Reading an antibody interface on a Nostoc calcium-binding protein

The surface this antibody Fv covers combines the target's N-terminal tail, a patch of strands with their adjoining loops, and the edge of a helix. The target is a calcium-binding protein from an unclassified Nostoc, possibly a single domain of it. All structures and outcomes here come from prediction, and real binding may differ.

Target sequence: MNQPDILTDYQIGEDDLAFQKQQLGIDIFNFQKGNSGNLAGNSNVLVLLDSFPNAAAAAKAIADNNAITSDRGLFVYFNTTLGFSRVVFSQDLSDGGAISVLGNLTNQTDPANLALFSSGDFTLT

Starting design: VH: EVKLVESGGGLVQPGGSRKLSCAASGFTFSDFHMAWVRQAPGKGPEWVAFINLVNGVTYYADTVTGRFTISRENAKNTLYLEMSSLRSEDTAMYYCARVYDDEGDDLIMDYWGQGTSVTVSS VL: DVVMTQTPLSLPVSLGDQASISCRSSQSYVSSNGNTVVHWYLQKPGQSPKLLIYKVSNRASGVPDRFSGSGSGTDFTLKISRVEAEDLGVYFCSQQDLVKATFGGGTKLEIK

Co-folded model of the target and the binder:
Amino acid sequence: MNQPDILTDYQIGEDDLAFQKQQLGIDIFNFQKGNSGNLAGNSNVLVLLDSFPNAAAAAKAIADNNAITSDRGLFVYFNTTLGFSRVVFSQDLSDGGAISVLGNLTNQTDPANLALFSSGDFTLT
Amino acid sequence: EVKLVESGGGLVQPGGSRKLSCAASGFTFSDFHMAWVRQAPGKGPEWVAFINLVNGVTYYADTVTGRFTISRENAKNTLYLEMSSLRSEDTAMYYCARVYDDEGDDLIMDYWGQGTSVTVSS
Amino acid sequence: DVVMTQTPLSLPVSLGDQASISCRSSQSYVSSNGNTVVHWYLQKPGQSPKLLIYKVSNRASGVPDRFSGSGSGTDFTLKISRVEAEDLGVYFCSQQDLVKATFGGGTKLEIK
Repeated sequence: MNQPDILTDYQIGEDDLAFQKQQLGIDIFNFQKGNSGNLAGNSNVLVLLDSFPNAAAAAKAIADNNAITSDRGLFVYFNTTLGFSRVVFSQDLSDGGAISVLGNLTNQTDPANLALFSSGDFTLT
Repeated sequence: EVKLVESGGGLVQPGGSRKLSCAASGFTFSDFHMAWVRQAPGKGPEWVAFINLVNGVTYYADTVTGRFTISRENAKNTLYLEMSSLRSEDTAMYYCARVYDDEGDDLIMDYWGQGTSVTVSS
Repeated sequence: DVVMTQTPLSLPVSLGDQASISCRSSQSYVSSNGNTVVHWYLQKPGQSPKLLIYKVSNRASGVPDRFSGSGSGTDFTLKISRVEAEDLGVYFCSQQDLVKATFGGGTKLEIK
């Protein structure tokens, strides 16, 4: 059994989320933030400003957006079922590839705060 | 050692109220969702209520909605169930359960307490 | 509403026998991770339920390998290859749909 990492005190804009290149298979992050239907291009770190009941619904919304061409990447969404934001890894963002929830941001209980994310919140090591 | 200890049960008249407590130890309480599950004599368990790890989001079985309230005090490692407007069909052993979040959306009630008995009878 | 139906209700065995318990859900459920979230619990006499098998076929920590789970869709099976005295009690299956758990009525494993 593997529980996602739990971050109880993440401060958007002040802290960063660190990921290993070899674990994700990603050499460089390209960031976008917006409503899932308004995103486009090949960015591989997506912060979704719309909310979803689970990770699969968020992943489907990304995949249903034909303007998104990304493959492996991360997305952040607010989970309406559990009441906090989550960080998810996708094997293929544009085609709805397999997903894995990497982290629960349990202090991020207001979906409006997702608008505060920027590229500085994500670090590859 | 994960340990969950319920208390506060007993005999209650129909229409009465009770508040159950569950004391948690042996794990970081604030890292886990929690649930209440009840079991009437000779029957299978019935899920009653769920609360997320930060005391913000709750869900209830239809059989108890509007009558029961789940809450938690993470600073005290304690889960609560406030029960009101009790009926004879609420008679059961009440268990608190730790809810493990496996892989993000696969929830498992992996540890249960010993239970506290609530009997609703005139 | 999901209903979990267990058969048999009572399963008398001799020690050393193989035992097989069935569980059928009225509706299939697959999580966002693509997993079937069906669990098995053992409640020994005078005790609370304890997790035995999670997500169809995975043994919980400390559960002997004589226990195995299988199934898909709506049909699930728990097998015990050689019943021991410590295995006696009531077995419950459960389908966990996110926060909502639905349990079967139980199968009592008892000595002939």

Residues are numbered sequentially along each chain, without an antibody numbering scheme. Heavy and light mark the binder's residues. Each candidate is built on the running best and compared with it, beginning with the starting design.

What happens with heavy Tyr59→Asn, in CDR-H2? Result: predicted binding is reduced. The tyrosine rests against target Thr81 and hydrogen-bonds to its backbone, whereas the variant cannot be placed on the target with confidence. Asparagine can form hydrogen bonds too, but probably lacks the reach and broad face needed here.

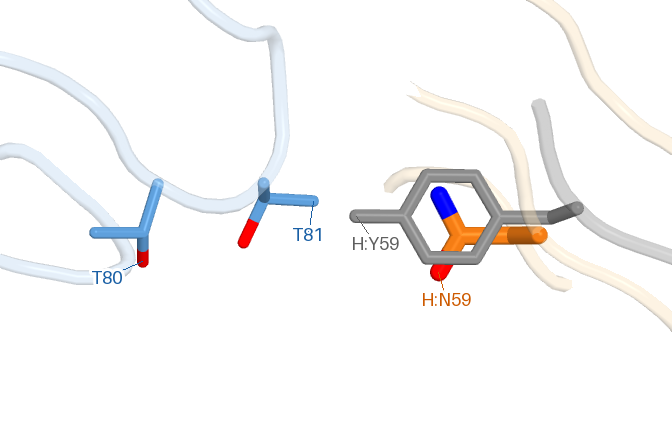
Heavy Tyr59→Asn beside target Thr80 and Thr81, with the old side chain gray, the new one orange and the target's residues blue. Here and below, any dashes link polar atoms that lie close in one sampled model; the discussion ignores those that don't recur across predictions.

How does light Ser32→Lys, in CDR-L1, fare? Result: the swap is predicted to be deleterious. Serine sits against target Asn54 and Ala56, where a helix begins. No reliable binding arrangement emerges with lysine, whose long, charged side chain may be hard to accommodate there.

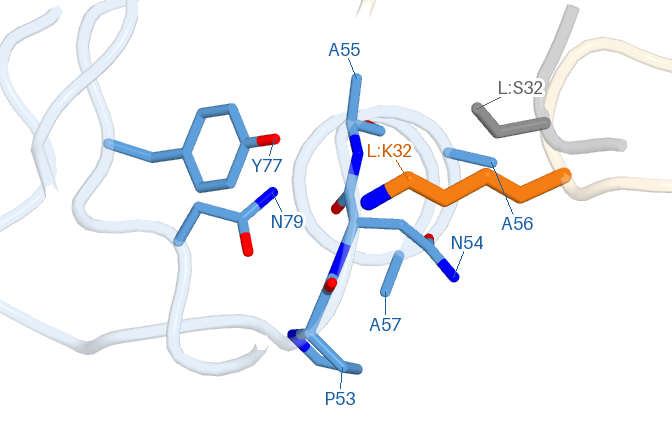
Light Ser32→Lys near target Asn54, Ala55 and Ala56.

What about heavy Leu53→Asp in CDR-H2 together with light Leu98→Val in CDR-L3? Result: the pair is inferior by the score. Heavy Leu53 lies against target Ile6, Phe84 and Thr106, while light Leu98 only grazes target Thr81. The variant's placement is uncertain. A charge on that largely nonpolar patch is a plausible cost, but the two swaps cannot be separated.

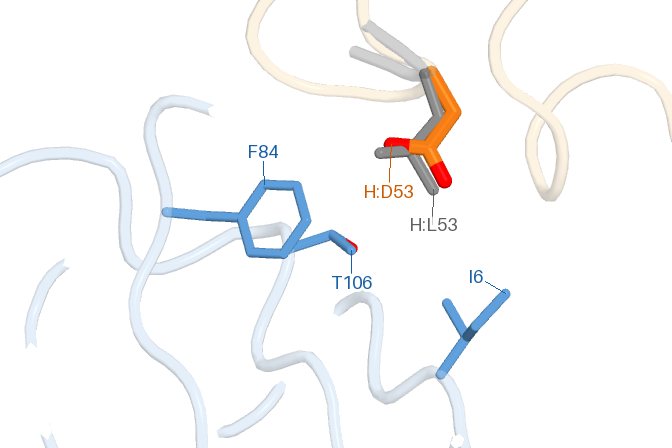
Heavy Leu53→Asp with target Ile6, Phe84 and Thr106.

What follows from heavy Tyr59→Lys in CDR-H2 plus heavy Tyr100→Arg in CDR-H3? Result: predicted binding is weaker. Heavy Tyr59 holds target Thr81, and heavy Tyr100 lies along target Met1, Asn2 and Gln3, hydrogen-bonding to the tail's backbone. With both rings replaced by flexible, positive side chains, no dependable complex is modelled. Either loss could be responsible.

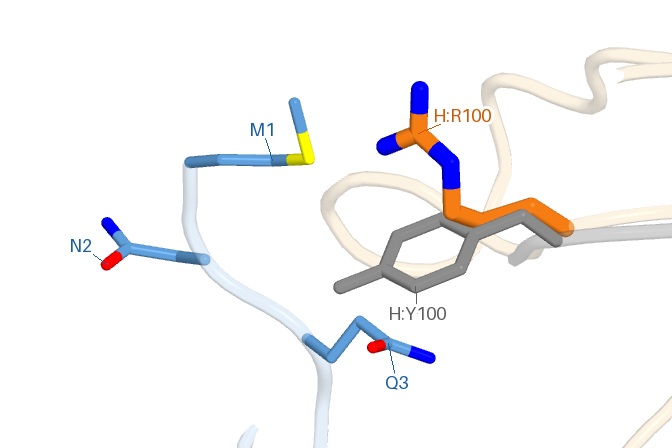
Heavy Tyr100→Arg beside target Met1, Asn2 and Gln3.

What does heavy Leu53→Phe do in CDR-H2? Result: the predicted effect is negative. Leucine's fit against target Ile6, Phe84 and Thr106 gives way to an uncertain placement, even though phenylalanine is also hydrophobic. This suggests that size and shape matter here as well as nonpolar character.

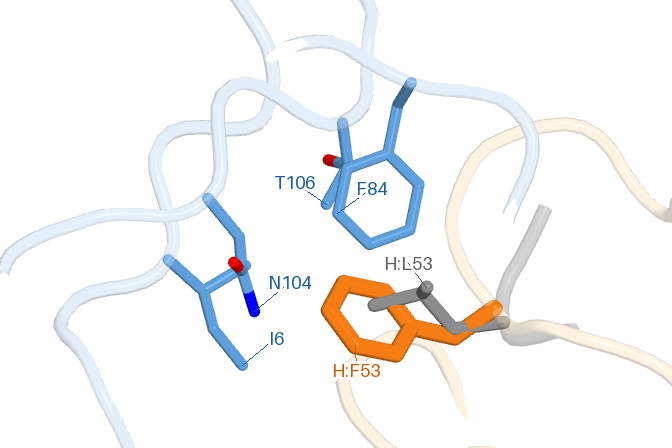
Heavy Leu53→Phe among target Ile6, Phe84, Asn104 and Thr106.

How about heavy Phe50→Arg in CDR-H2 with heavy Ile108→Arg in CDR-H3? Result: predicted binding is reduced. The phenylalanine brushes target Leu82 and the isoleucine leans on target Met1, but the variant has no trustworthy docking. Charged groups seem poor partners for these greasy residues, though neither swap can be blamed individually.

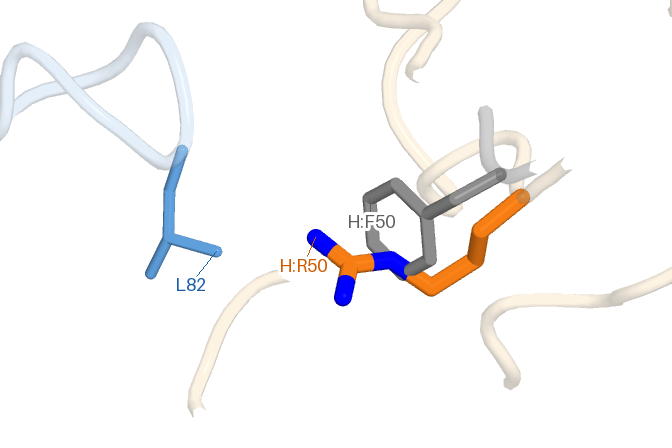
Heavy Phe50→Arg near target Leu82.

What comes of heavy His33→Tyr, in CDR-H1? Result: this candidate is predicted to bind more weakly. Histidine meets the ring of target Phe84, while tyrosine leaves the complex poorly defined. The larger ring and its hydroxyl may need more room than the site offers. The starting design remains the running best.

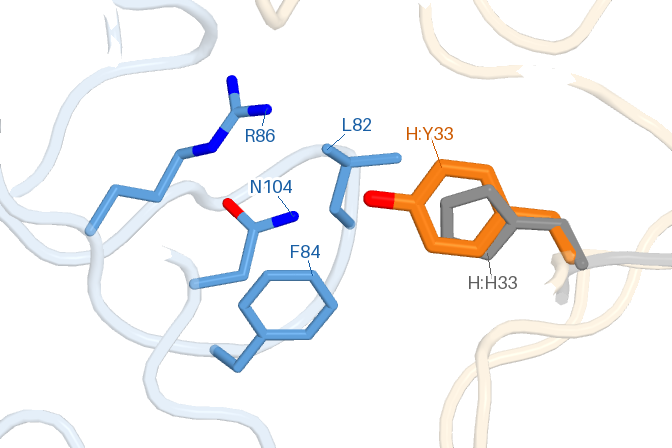
Heavy His33→Tyr with target Leu82, Phe84, Arg86 and Asn104.

Where does heavy Val54→Asn, in CDR-H2, lead? Result: predicted binding is improved, and this candidate becomes the running best. Valine simply rests against target Thr106, whereas asparagine hydrogen-bonds to its backbone, which probably suits this loop better. Elsewhere, light Ser32 gains contact with target Ala55 and a hydrogen bond to the backbone of target Ala56. Heavy Leu53 loses target Ile6, and heavy Tyr100 loses its bond to the backbone of target Met1, so the gain may reflect a wider adjustment.

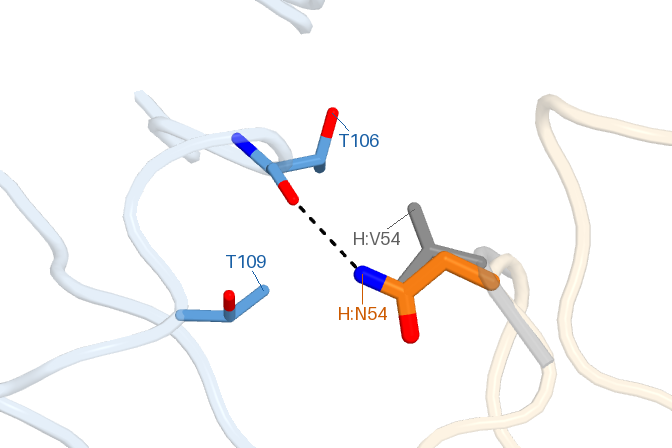
Heavy Val54→Asn beside target Thr106 and Thr109.

What is the effect of heavy Asp31→Val in CDR-H1 alongside heavy Gly104→Trp in CDR-H3? Result: the combination is predicted to be deleterious. Valine keeps aspartate's contact with target Ile6. Glycine's backbone hydrogen bond to target Arg86 disappears, and tryptophan only skims target Ile99. Heavy Tyr100 and Glu103 gain hydrogen bonds to the tail, but heavy Val57, Asp101 and Asp102 lose contacts with target Leu82, Asn104 and Met1, respectively. A bulky ring may reshape CDR-H3, although that swap is not tested alone.

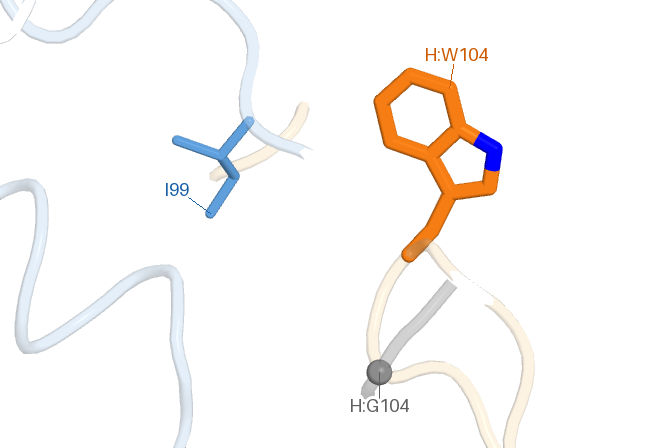
Heavy Gly104→Trp near target Ile99.

How do heavy Asn54→Glu in CDR-H2 and light Ser32→Gly in CDR-L1 fare together? Result: predicted binding is weaker. The asparagine bonds to the backbone of target Thr106, and the serine to that of target Ala55 and Ala56. The variant cannot be docked with any certainty. Glutamate lacks asparagine's side-chain donor and glycine has no hydroxyl, so either could remove an anchor.

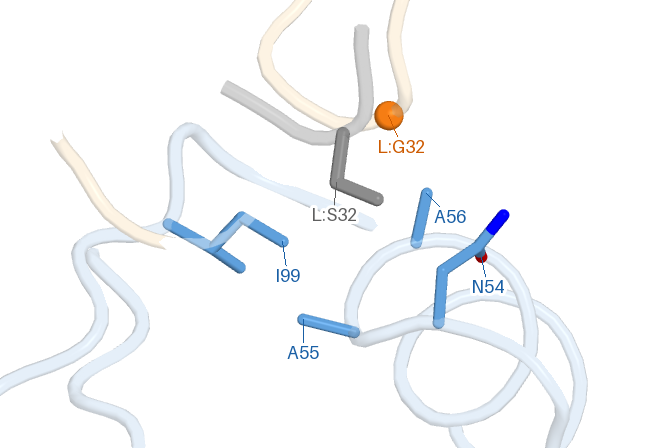
Light Ser32→Gly beside target Asn54, Ala55 and Ala56.

What does heavy Asp102→Glu do in CDR-H3? Result: it is inferior by the score. Both residues touch target Met1, but only aspartate hydrogen-bonds to the backbone of target Asn2. Light Ser32 also loses its bond to target Ala56. The charge is the same, so the extra methylene probably puts the carboxylate out of position.

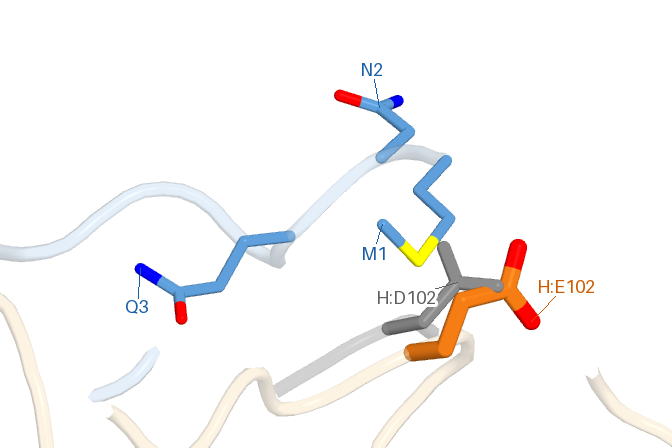
Heavy Asp102→Glu with target Met1, Asn2 and Gln3.

And light Tyr54→Arg, in the framework? Result: the swap is predicted to be about neutral, and it is not carried forward. In the running best, tyrosine touches target Met1 and hydrogen-bonds to its backbone. Arginine makes no lasting contact, and heavy Ile108 also lets go of target Met1. These contacts appear dispensable, perhaps because CDR-H3 holds the tail in other ways.

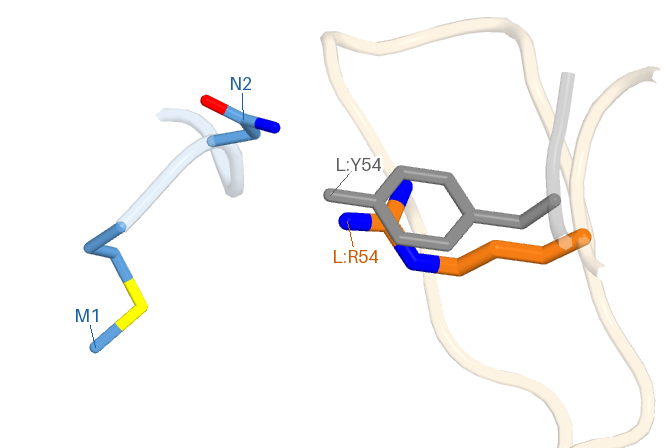
Light Tyr54→Arg near target Met1 and Asn2.

What happens with heavy Glu103→Asp, in CDR-H3? Result: predicted binding is much stronger, giving a new running best. Aspartate keeps the backbone-to-backbone hydrogen bond with target Asn2 and now also nestles against that residue. Heavy Asp105 gains contact with target Asn54 and Ala55 and a bond to the backbone of target Ala56. In exchange, heavy Asp102 loses its bond to target Asn2, heavy Ile108 leaves target Met1, and light Ser32 no longer rests against target Ala55. The shorter side chain may let the loop settle between tail and helix.

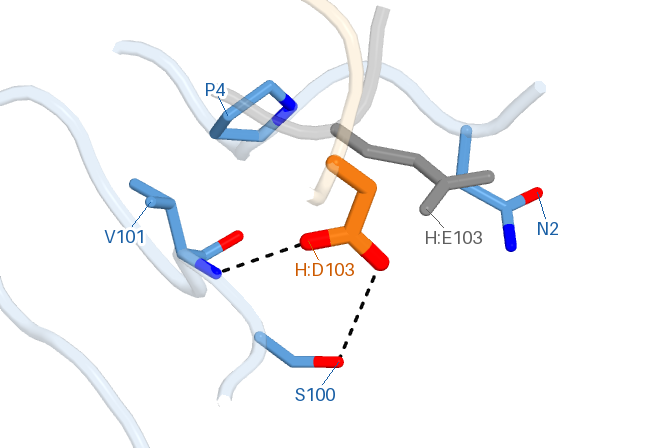
Heavy Glu103→Asp among target Asn2, Pro4, Ser100 and Val101.

How does heavy Phe50→Gly, in CDR-H2, turn out? Result: the predicted effect is strongly negative. The ring makes only glancing contact with target Leu82, yet without it no convincing complex is modelled. So small a contact hardly explains the loss. Phenylalanine may support the binder's own structure, a role that neither glycine nor the earlier arginine would readily fill.

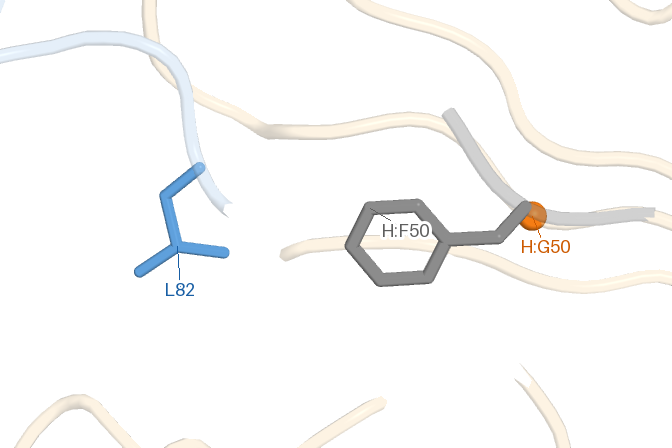
Heavy Phe50→Gly near target Leu82.

What about heavy Asn55→Ala in CDR-H2 with light Ser31→Arg in CDR-L1? Result: the pair is predicted to be highly beneficial, and both swaps enter the running best. Heavy position 55 has no persistent target contact before or after. Light Arg31 just reaches target Asn54, where serine made no stable contact, and heavy Ile108 regains target Met1. These modest changes do not account for so large a gain, and neither swap can take sole credit.

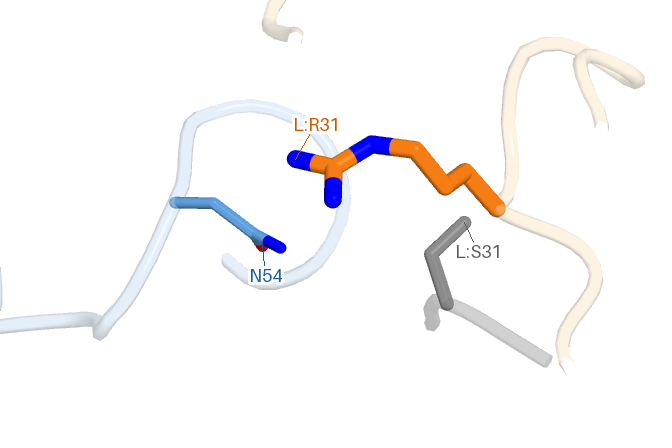
Light Ser31→Arg beside target Asn54.

What follows from heavy Asn52→Met in CDR-H2 plus light Ser32→Met in CDR-L1? Result: predicted binding is sharply reduced. The asparagine hydrogen-bonds to the backbone of target Leu82, and the serine to that of target Ala56. Methionine's longer, nonpolar side chain is ill suited to either job, and the variant's placement is unreliable. The share of each swap is unknown.

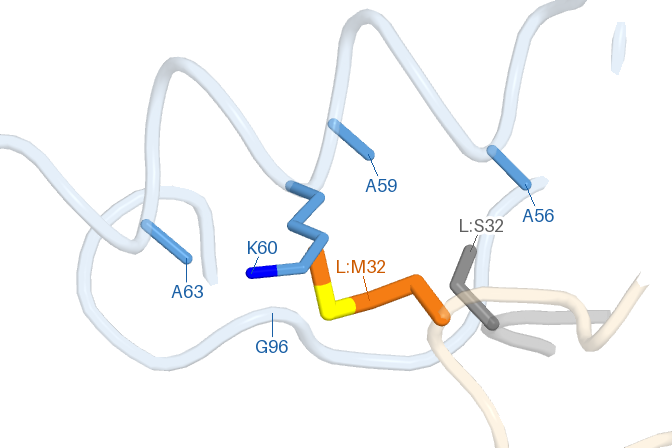
Light Ser32→Met near target Ala56, Ala59 and Lys60.

The overall best design carries heavy Val54→Asn, Asn55→Ala and Glu103→Asp, together with light Ser31→Arg. Its predicted binding is far stronger than that of the starting design, and its interface is modelled with confidence.

Final design: VH: EVKLVESGGGLVQPGGSRKLSCAASGFTFSDFHMAWVRQAPGKGPEWVAFINLNAGVTYYADTVTGRFTISRENAKNTLYLEMSSLRSEDTAMYYCARVYDDDGDDLIMDYWGQGTSVTVSS VL: DVVMTQTPLSLPVSLGDQASISCRSSQSYVRSNGNTVVHWYLQKPGQSPKLLIYKVSNRASGVPDRFSGSGSGTDFTLKISRVEAEDLGVYFCSQQDLVKATFGGGTKLEIK

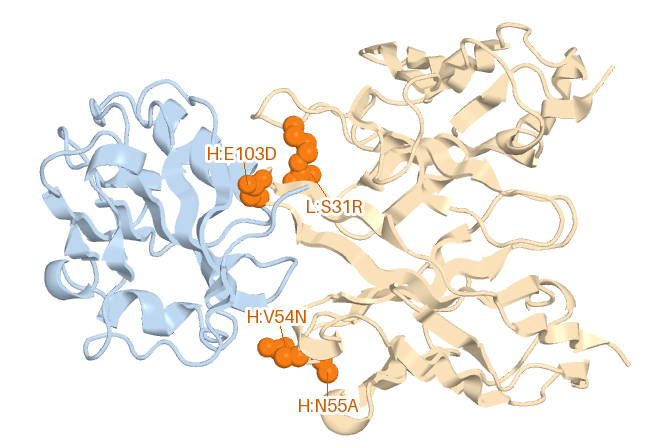
The whole final complex, with the target pale blue, the binder pale orange and the side chains that differ from the start as orange spheres.

So what does this target want from a binder? Along its tail, the predictions favor an aromatic heavy Tyr100 and short acidic residues at heavy 102 and 103. Heavy Asp101 and Asp105 form salt bridges with target Arg86, and heavy Asp105 also grips the start of the helix, although neither is varied here.

Around target Leu82 and Phe84, the predictions favor closely fitted side chains: heavy His33, Phe50 and Leu53. Exposed target backbone is best met by hydrogen-bonding groups of suitable reach, with heavy Tyr59 at target Thr81, heavy Asn52 at target Leu82, heavy Asn54 at target Thr106 and a small light Ser32 at target Ala56. Heavy Ala55 and light Arg31 are favored as a pair, while light Tyr54 appears replaceable.

The predictions argue against larger rings at heavy 33 and 53, removing the ring at heavy 50 or 59, glutamate at heavy 102 or 103, and a long side chain at light 32. More tentatively, since the evidence comes from paired swaps, they discourage bulk at heavy 104 and charges facing the target's nonpolar patches.